Biochemist: The surface our binder covers combines loops and helices on an anti-sigma factor antagonist from Pseudonocardiales, possibly just one domain of it.

The target sequence is: MKPASDERTPDGGEFVVDRPDREQLINIVTDERDDAVVLTVTGEIDGLTAPRLQRKMDEAFDVLDGRALIVDLSDVQFLGSPGLRTLRESAETAVHKRGFQTLRVVVDDQRPVIRPIEIVGLDQVLALYHTVEHALAGGKLRD

The starting minibinder, 65 residues long, is: PPPPYFPGLSREEERFFRRYIRELMLEALQMGPEEARRFLARLYRLLNPDERAIFLDIYREVFGQ

How do they meet?

Structural biologist: Nothing here has been assayed; the structures and all effects on binding are computed. The binder's first helix lays F16 and Y20 across a hydrophobic patch that includes target F78, L84 and P116, with E23 also against F78. Around it, binder E12, R19 and E51 form salt bridges with target R111, E44 and R115, respectively. Each mutant is compared with its parent, the best design so far.

Biochemist: Take P to Q at position 1 with R to V at position 19. P1, in a loop, has no steady contact; R19 pairs with target E44 and rests on F78. Keep, cut, or indifferent?

Structural biologist: Cut; predicted binding worsens. The mutant has no reliable placement. Losing the salt bridge is a plausible cause, though the mutations aren't separated.

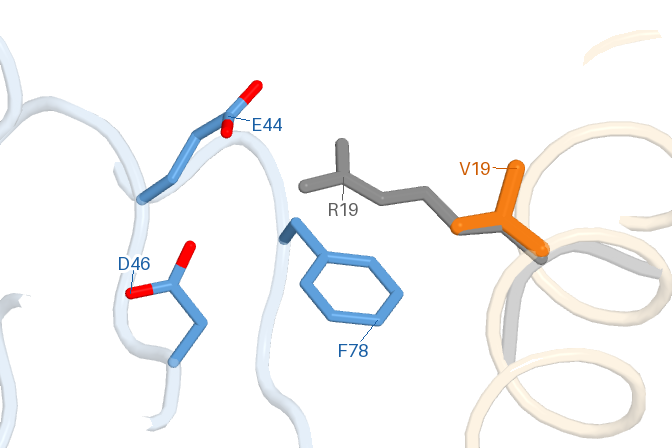
R to V at position 19, with the old side chain gray, the new one orange, and target E44, D46 and F78 blue. The close-ups each come from a single predicted structure, whose polar contacts are dashed; the description keeps to bonds found in a majority of the models.

Biochemist: F17, in the first helix, only grazes target I119. How does F to V at position 17 fare against the parent?

Structural biologist: It is predicted to fare worse, and its contacts are uncertain. So light a touch hardly explains that; perhaps the small, branched valine supports the helix poorly.

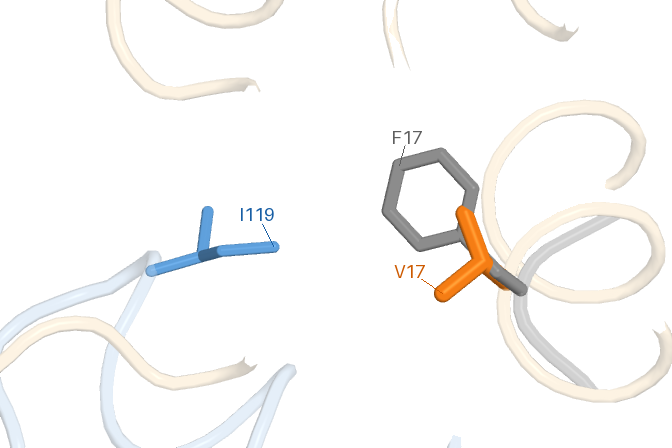
F to V at position 17, beside target I119.

Biochemist: Y20, on the same helix, lies against target L84 and P116. How would Y to W at position 20 change the interaction?

Structural biologist: It is expected to strengthen it, so this becomes the parent. W20 meets target F78, P116 and I119, while binder F16 gains target Q77 and binder F17 gains target R115. The larger ring probably covers the hydrophobic patch more fully.

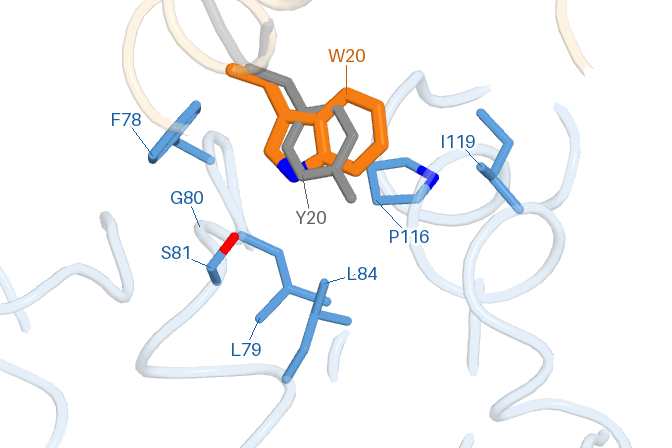
Y to W at position 20, among target F78, L84, P116 and I119.

Biochemist: Now Y to I at position 5, F to W at position 16 and E to R at position 51. Loop residue Y5 has no steady contact, F16 nestles among target Q77, F78, P112, V113 and P116, and third-helix E51 pairs with target R115. Keep or drop?

Structural biologist: Drop it; predicted binding suffers badly. No dependable pose emerges. Arginine may repel target R115, and tryptophan may crowd its site.

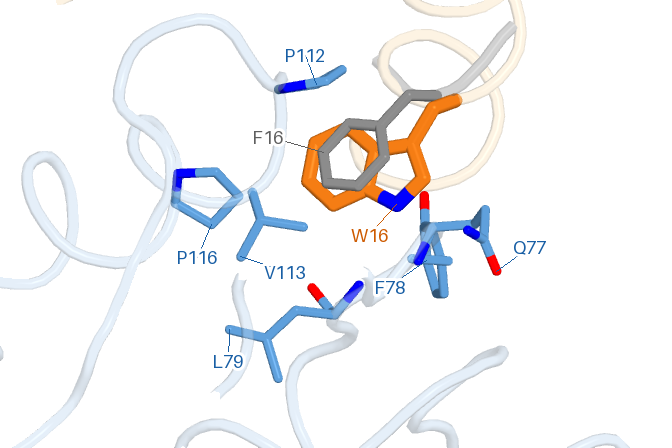
F to W at position 16, among target F78, P112, V113 and P116.

Biochemist: Would F to Y at position 17, W to R at position 20 and E to Q at position 51 make the binder better? F17 and E51 contact target R115, and W20 covers the patch.

Structural biologist: Probably not; it looks far worse in the prediction, with no trustworthy interface. I suspect the charge placed on a hydrophobic surface, along with the lost salt bridge.

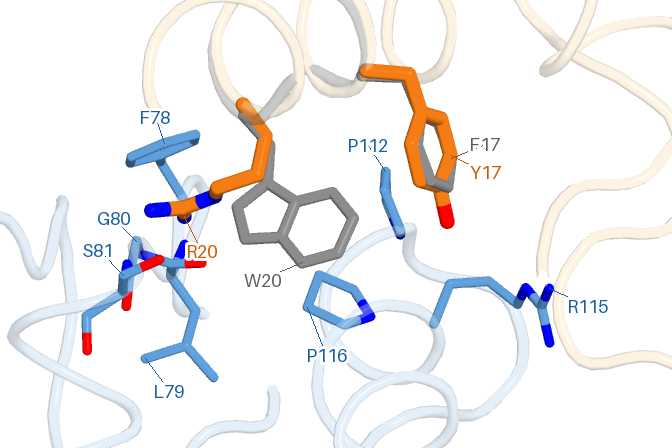
W to R at position 20 and F to Y at position 17, near target F78, R115 and P116.

Biochemist: Consider Y to N at position 5, R to L at position 19 and L to V at position 46. Y5 lacks a steady partner; R19 engages target E44, D46 and F78; second-helix L46 touches target I119 and hydrogen-bonds through its backbone to R115. What happens to predicted affinity?

Structural biologist: It falls sharply, and the pose is unresolved. Leucine cannot replace the salt bridges, and valine may fall short of target I119; either could contribute.

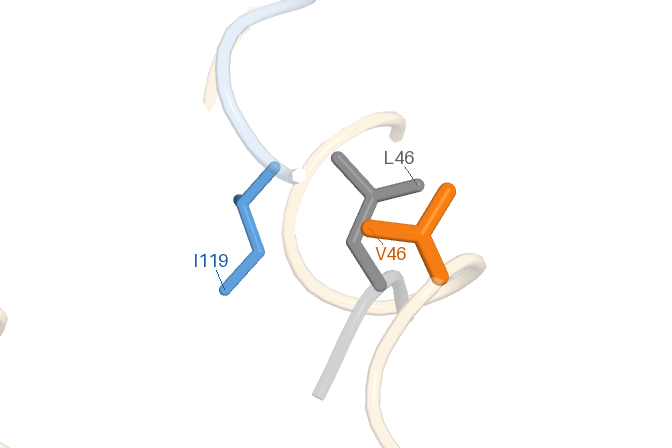
L to V at position 46, beside target I119.

Biochemist: First-helix E23 sits against target G80 and S81, hydrogen-bonding to the serine and its backbone. Your call on E to M at position 23?

Structural biologist: Cut; modelled binding worsens. M23 leans on target F78, and binder E27 gains a hydrogen bond to target S81. However, binder F17 loses target R115, and binder R19 loses target D46. The new contacts apparently don't repay those losses and glutamate's hydrogen bonds.

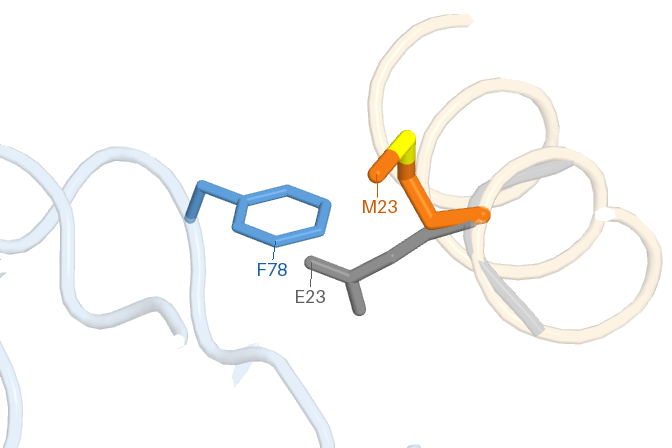
E to M at position 23, beside target F78.

Biochemist: How does R to L at position 19 fare with L to H at position 24? R19 bridges to target E44 and D46, while L24 just brushes target S81.

Structural biologist: It fares far worse computationally, and its position on the target is unclear. Removing the positive charge beside those acids is again a suspect, though histidine may share the blame.

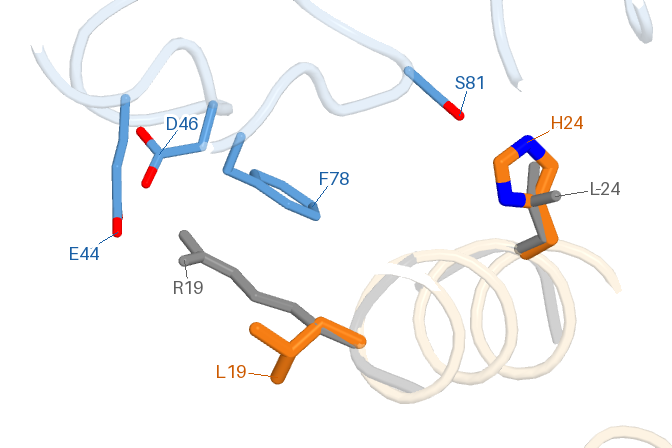
R to L at position 19 and L to H at position 24, near target E44, D46, F78 and S81.

Biochemist: How would W to L at position 20 with L to Y at position 24 change the interaction? W20 contacts target F78, P116 and I119; L24 skims target S81.

Structural biologist: It would weaken it, by prediction. The new contacts can't be assigned, but leucine may be too small to replace tryptophan's broad ring. Tyrosine's part is unknown.

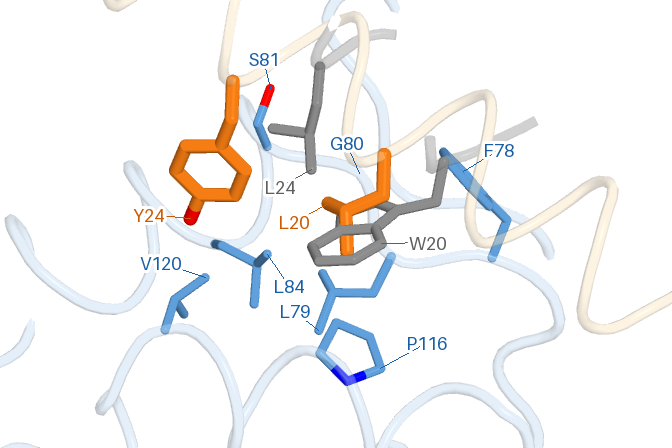
W to L at position 20 and L to Y at position 24, near target F78, S81, L84 and P116.

Biochemist: E to F at position 23 replaces the glutamate that hydrogen-bonds to target S81. Would you keep it?

Structural biologist: Drop it; binding is predicted to suffer, and no clear pose results. Like methionine, phenylalanine cannot reproduce those hydrogen bonds, which suggests this spot prefers a good acceptor.

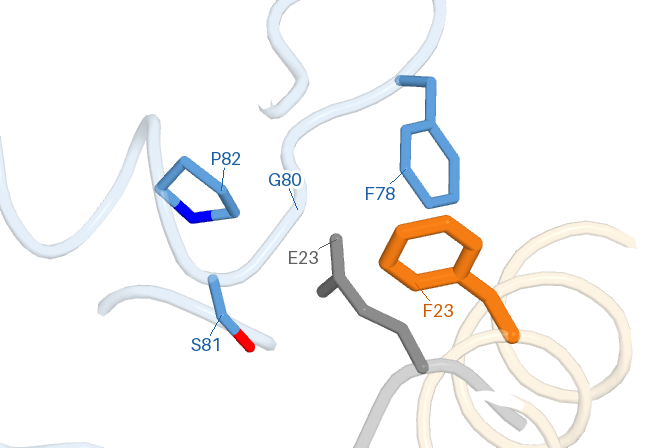
E to F at position 23, near target F78, G80, S81 and P82.

Biochemist: Would F to M at position 17 with E to D at position 27 improve the binder? In the first helix, F17 rests on target R115 and E27 pairs with target R85.

Structural biologist: Probably, yes; the predicted gain is large, and both mutations enter the parent. M17 still touches target R115, while D27 has no steady contact. Binder E12 gains packing with target P112, and binder W20 with target L84, although binder F16 loses target Q77 and binder L46 loses its hydrogen bond. Flexible methionine may let the helix settle better, but neither mutation can be credited alone.

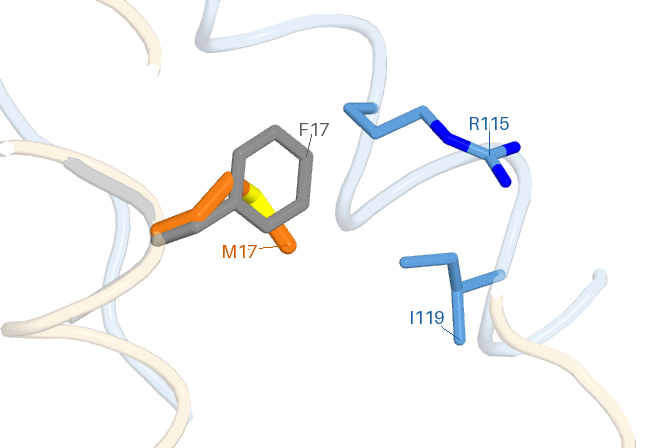
F to M at position 17, near target R115 and I119.

Biochemist: Take E to R at position 23, L to V at position 26 and E to D at position 61. In this parent, E23 only skims target F78, G80 and S81, L26 grazes target R8, and third-helix E61 has no steady partner. Describe the change in predicted affinity.

Structural biologist: It falls steeply, and the binder shifts. R23 pairs with target E44 and D46 and lies on F78, which binder F16 and R19 both lose. Binder W20 gains a hydrogen bond to the target's L79 backbone, while binder E12 leaves target P112. The arginine may pull the helix out of register, so new salt bridges needn't mean progress.

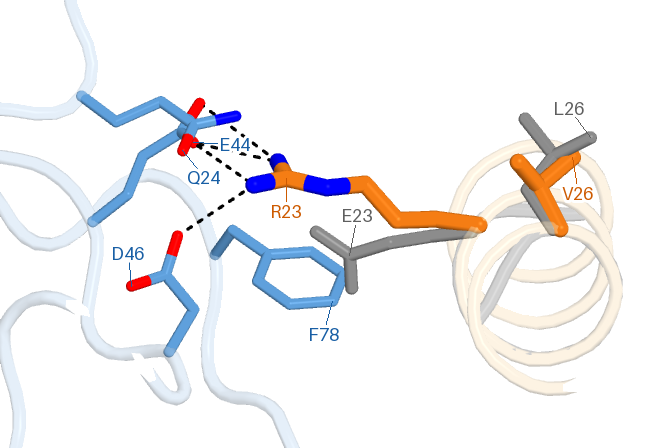
E to R at position 23 and L to V at position 26, near target E44, D46 and F78.

Biochemist: Keep, cut, or indifferent on W to M at position 20, E to W at position 23 and L to H at position 24? W20 now spans target F78, G80, L84, P116, I119 and V120; the other two lightly touch target S81.

Structural biologist: Cut; computed binding worsens greatly, without a credible pose. Giving up tryptophan's broad coverage at position 20 is probably part of it.

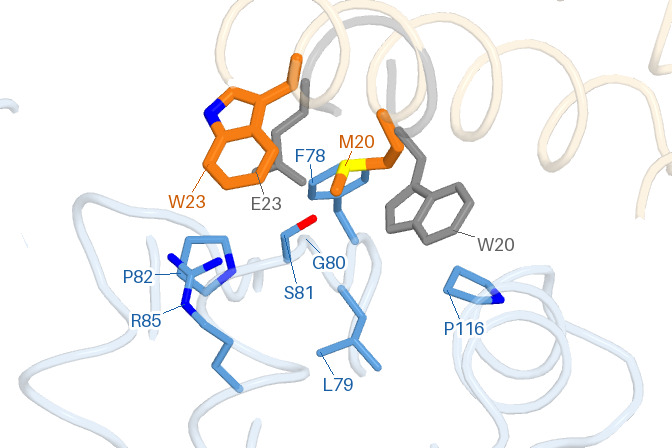
W to M at position 20 and E to W at position 23, near target F78, S81 and P116.

Biochemist: How does the mutant with F to L at position 16, R to L at position 19 and E to Y at position 23 fare? All three old residues border target F78; F16 also meets target P112, V113 and P116, and R19 the acidic pair.

Structural biologist: Far worse, the prediction says. Its interface is uncertain, but it likely sacrifices aromatic packing and charge pairing together.

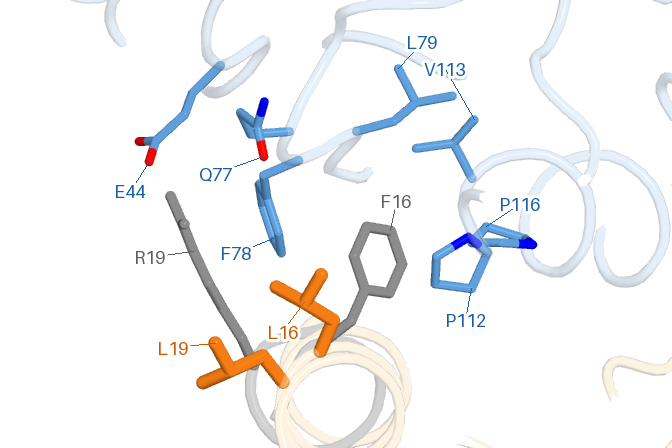
F to L at position 16 and R to L at position 19, near target E44, F78, P112 and P116.

Biochemist: What would L to A at position 29 with E to K at position 51 do to the interaction? First-helix L29 makes no steady contact; E51 packs and pairs with target R115.

Structural biologist: They are expected to weaken it greatly. No placement is convincing. I suspect repulsion between lysine and target R115.

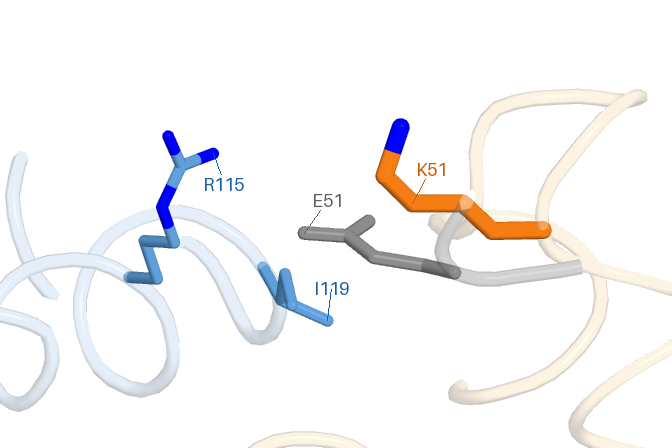
E to K at position 51, near target R115 and I119.

Biochemist: And E to K at position 51 alone, replacing that partner of target R115: keep or drop?

Structural biologist: Drop it; predicted binding again suffers badly, with no settled pose. The charge reversal is therefore sufficient, probably because it turns attraction into repulsion.

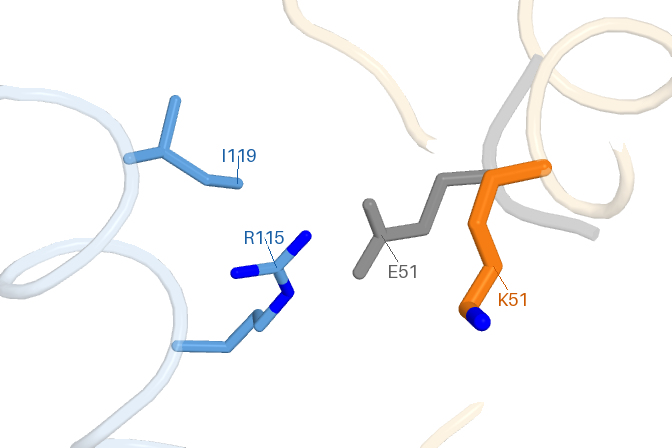
E to K at position 51, with target R115 and I119.

Biochemist: Would F to W at position 16, E to A at position 23 and E to V at position 51 make the binder better? F16 sits among target F78, P112, V113 and P116, E23 skims target F78, G80 and S81, and E51 pairs with target R115.

Structural biologist: Probably not; modelled binding looks far worse, and the new contacts remain uncertain. Valine cannot form the salt bridge, and tryptophan may be too bulky for its site, but the three effects can't be told apart.

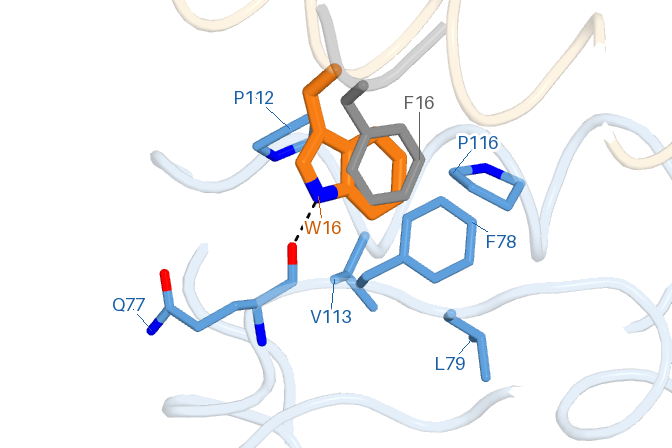
F to W at position 16, surrounded by target F78, P112, V113 and P116.

Biochemist: Take L to Q at position 24, D to E at position 27 and N to K at position 48. L24 brushes target S81, D27 has no steady contact, and loop residue N48 grazes target R115. How does predicted affinity change?

Structural biologist: Predicted affinity rises, and this becomes the parent. Q24 hydrogen-bonds to target S81, E27 restores the salt bridge with target R85, and K48 lies against target R115 despite their like charges. The polar gains may outweigh that repulsion, but no mutation is isolated.

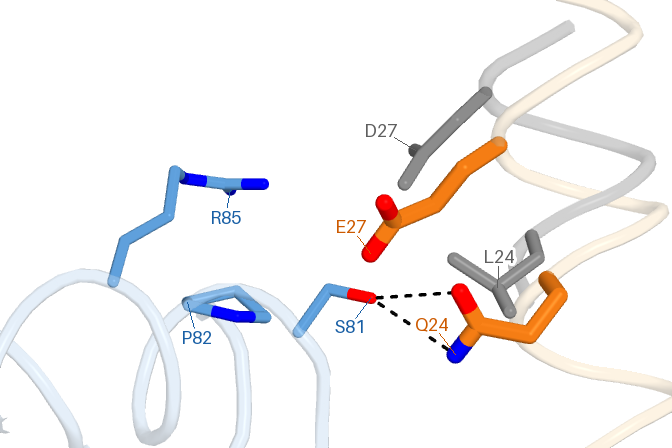
D to E at position 27 and L to Q at position 24, near target S81, P82 and R85.

Biochemist: R37, in the second helix, has no lasting target contact. Give me a call on R to E at position 37: keep, cut, or indifferent?

Structural biologist: Indifferent; predicted binding is about flat, so the parent stays. E37 makes no steady contact either, which probably explains why this charge reversal is tolerated.

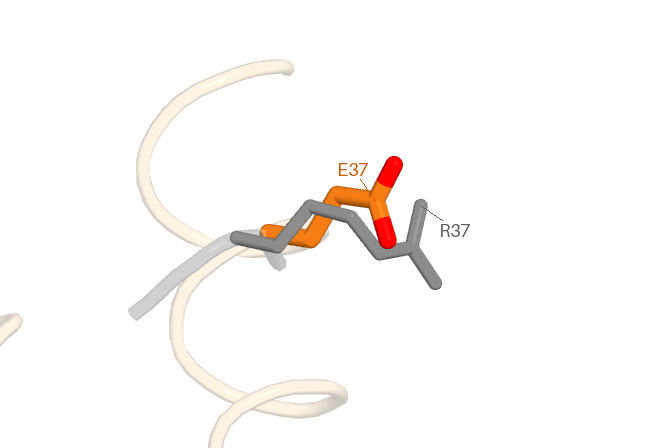
R to E at position 37, with no target residue close enough to draw.

Biochemist: Which design comes out best overall?

Structural biologist: The one carrying F to M at position 17, Y to W at position 20, L to Q at position 24 and N to K at position 48, with position 27 back at E. It is predicted to bind far better than the start, with a confidently modelled interface.

Its sequence is: PPPPYFPGLSREEERFMRRWIREQMLEALQMGPEEARRFLARLYRLLKPDERAIFLDIYREVFGQ

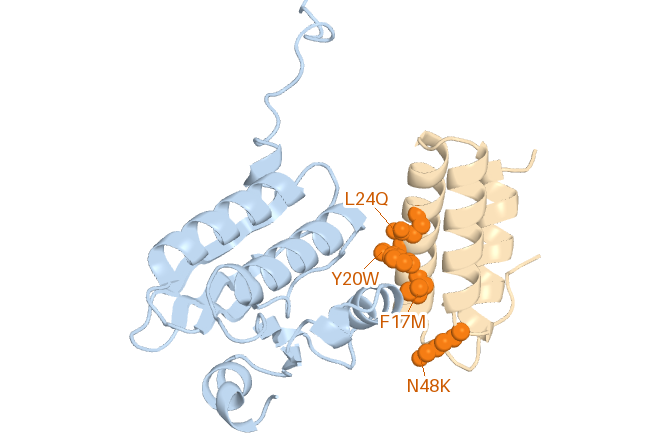
The whole final complex, with the target pale blue, the binder pale orange, and side chains that differ from the start as orange spheres.

Biochemist: So what does this target want from a binder?

Structural biologist: The predictions favor an aromatic center on one helix: F16 against target F78, P112, V113 and P116, and W20 across target F78, L84, P116 and I119. Binder L46 adds hydrophobic contact with target I119.

Around that center they favor complementary charges, with binder E12, R19, E27 and E51 facing target R111, E44, R85 and R115, respectively, and hydrogen-bonding side chains, E23 and Q24, beside target S81. M17, Q24 and K48 belong to the best design, though each arrives alongside other mutations.

Single mutations argue against valine at binder position 17, methionine or phenylalanine at 23, and especially lysine at 51. Combined mutations also suggest, less directly, that one should avoid replacing F16, R19 or W20, or putting arginine at 23.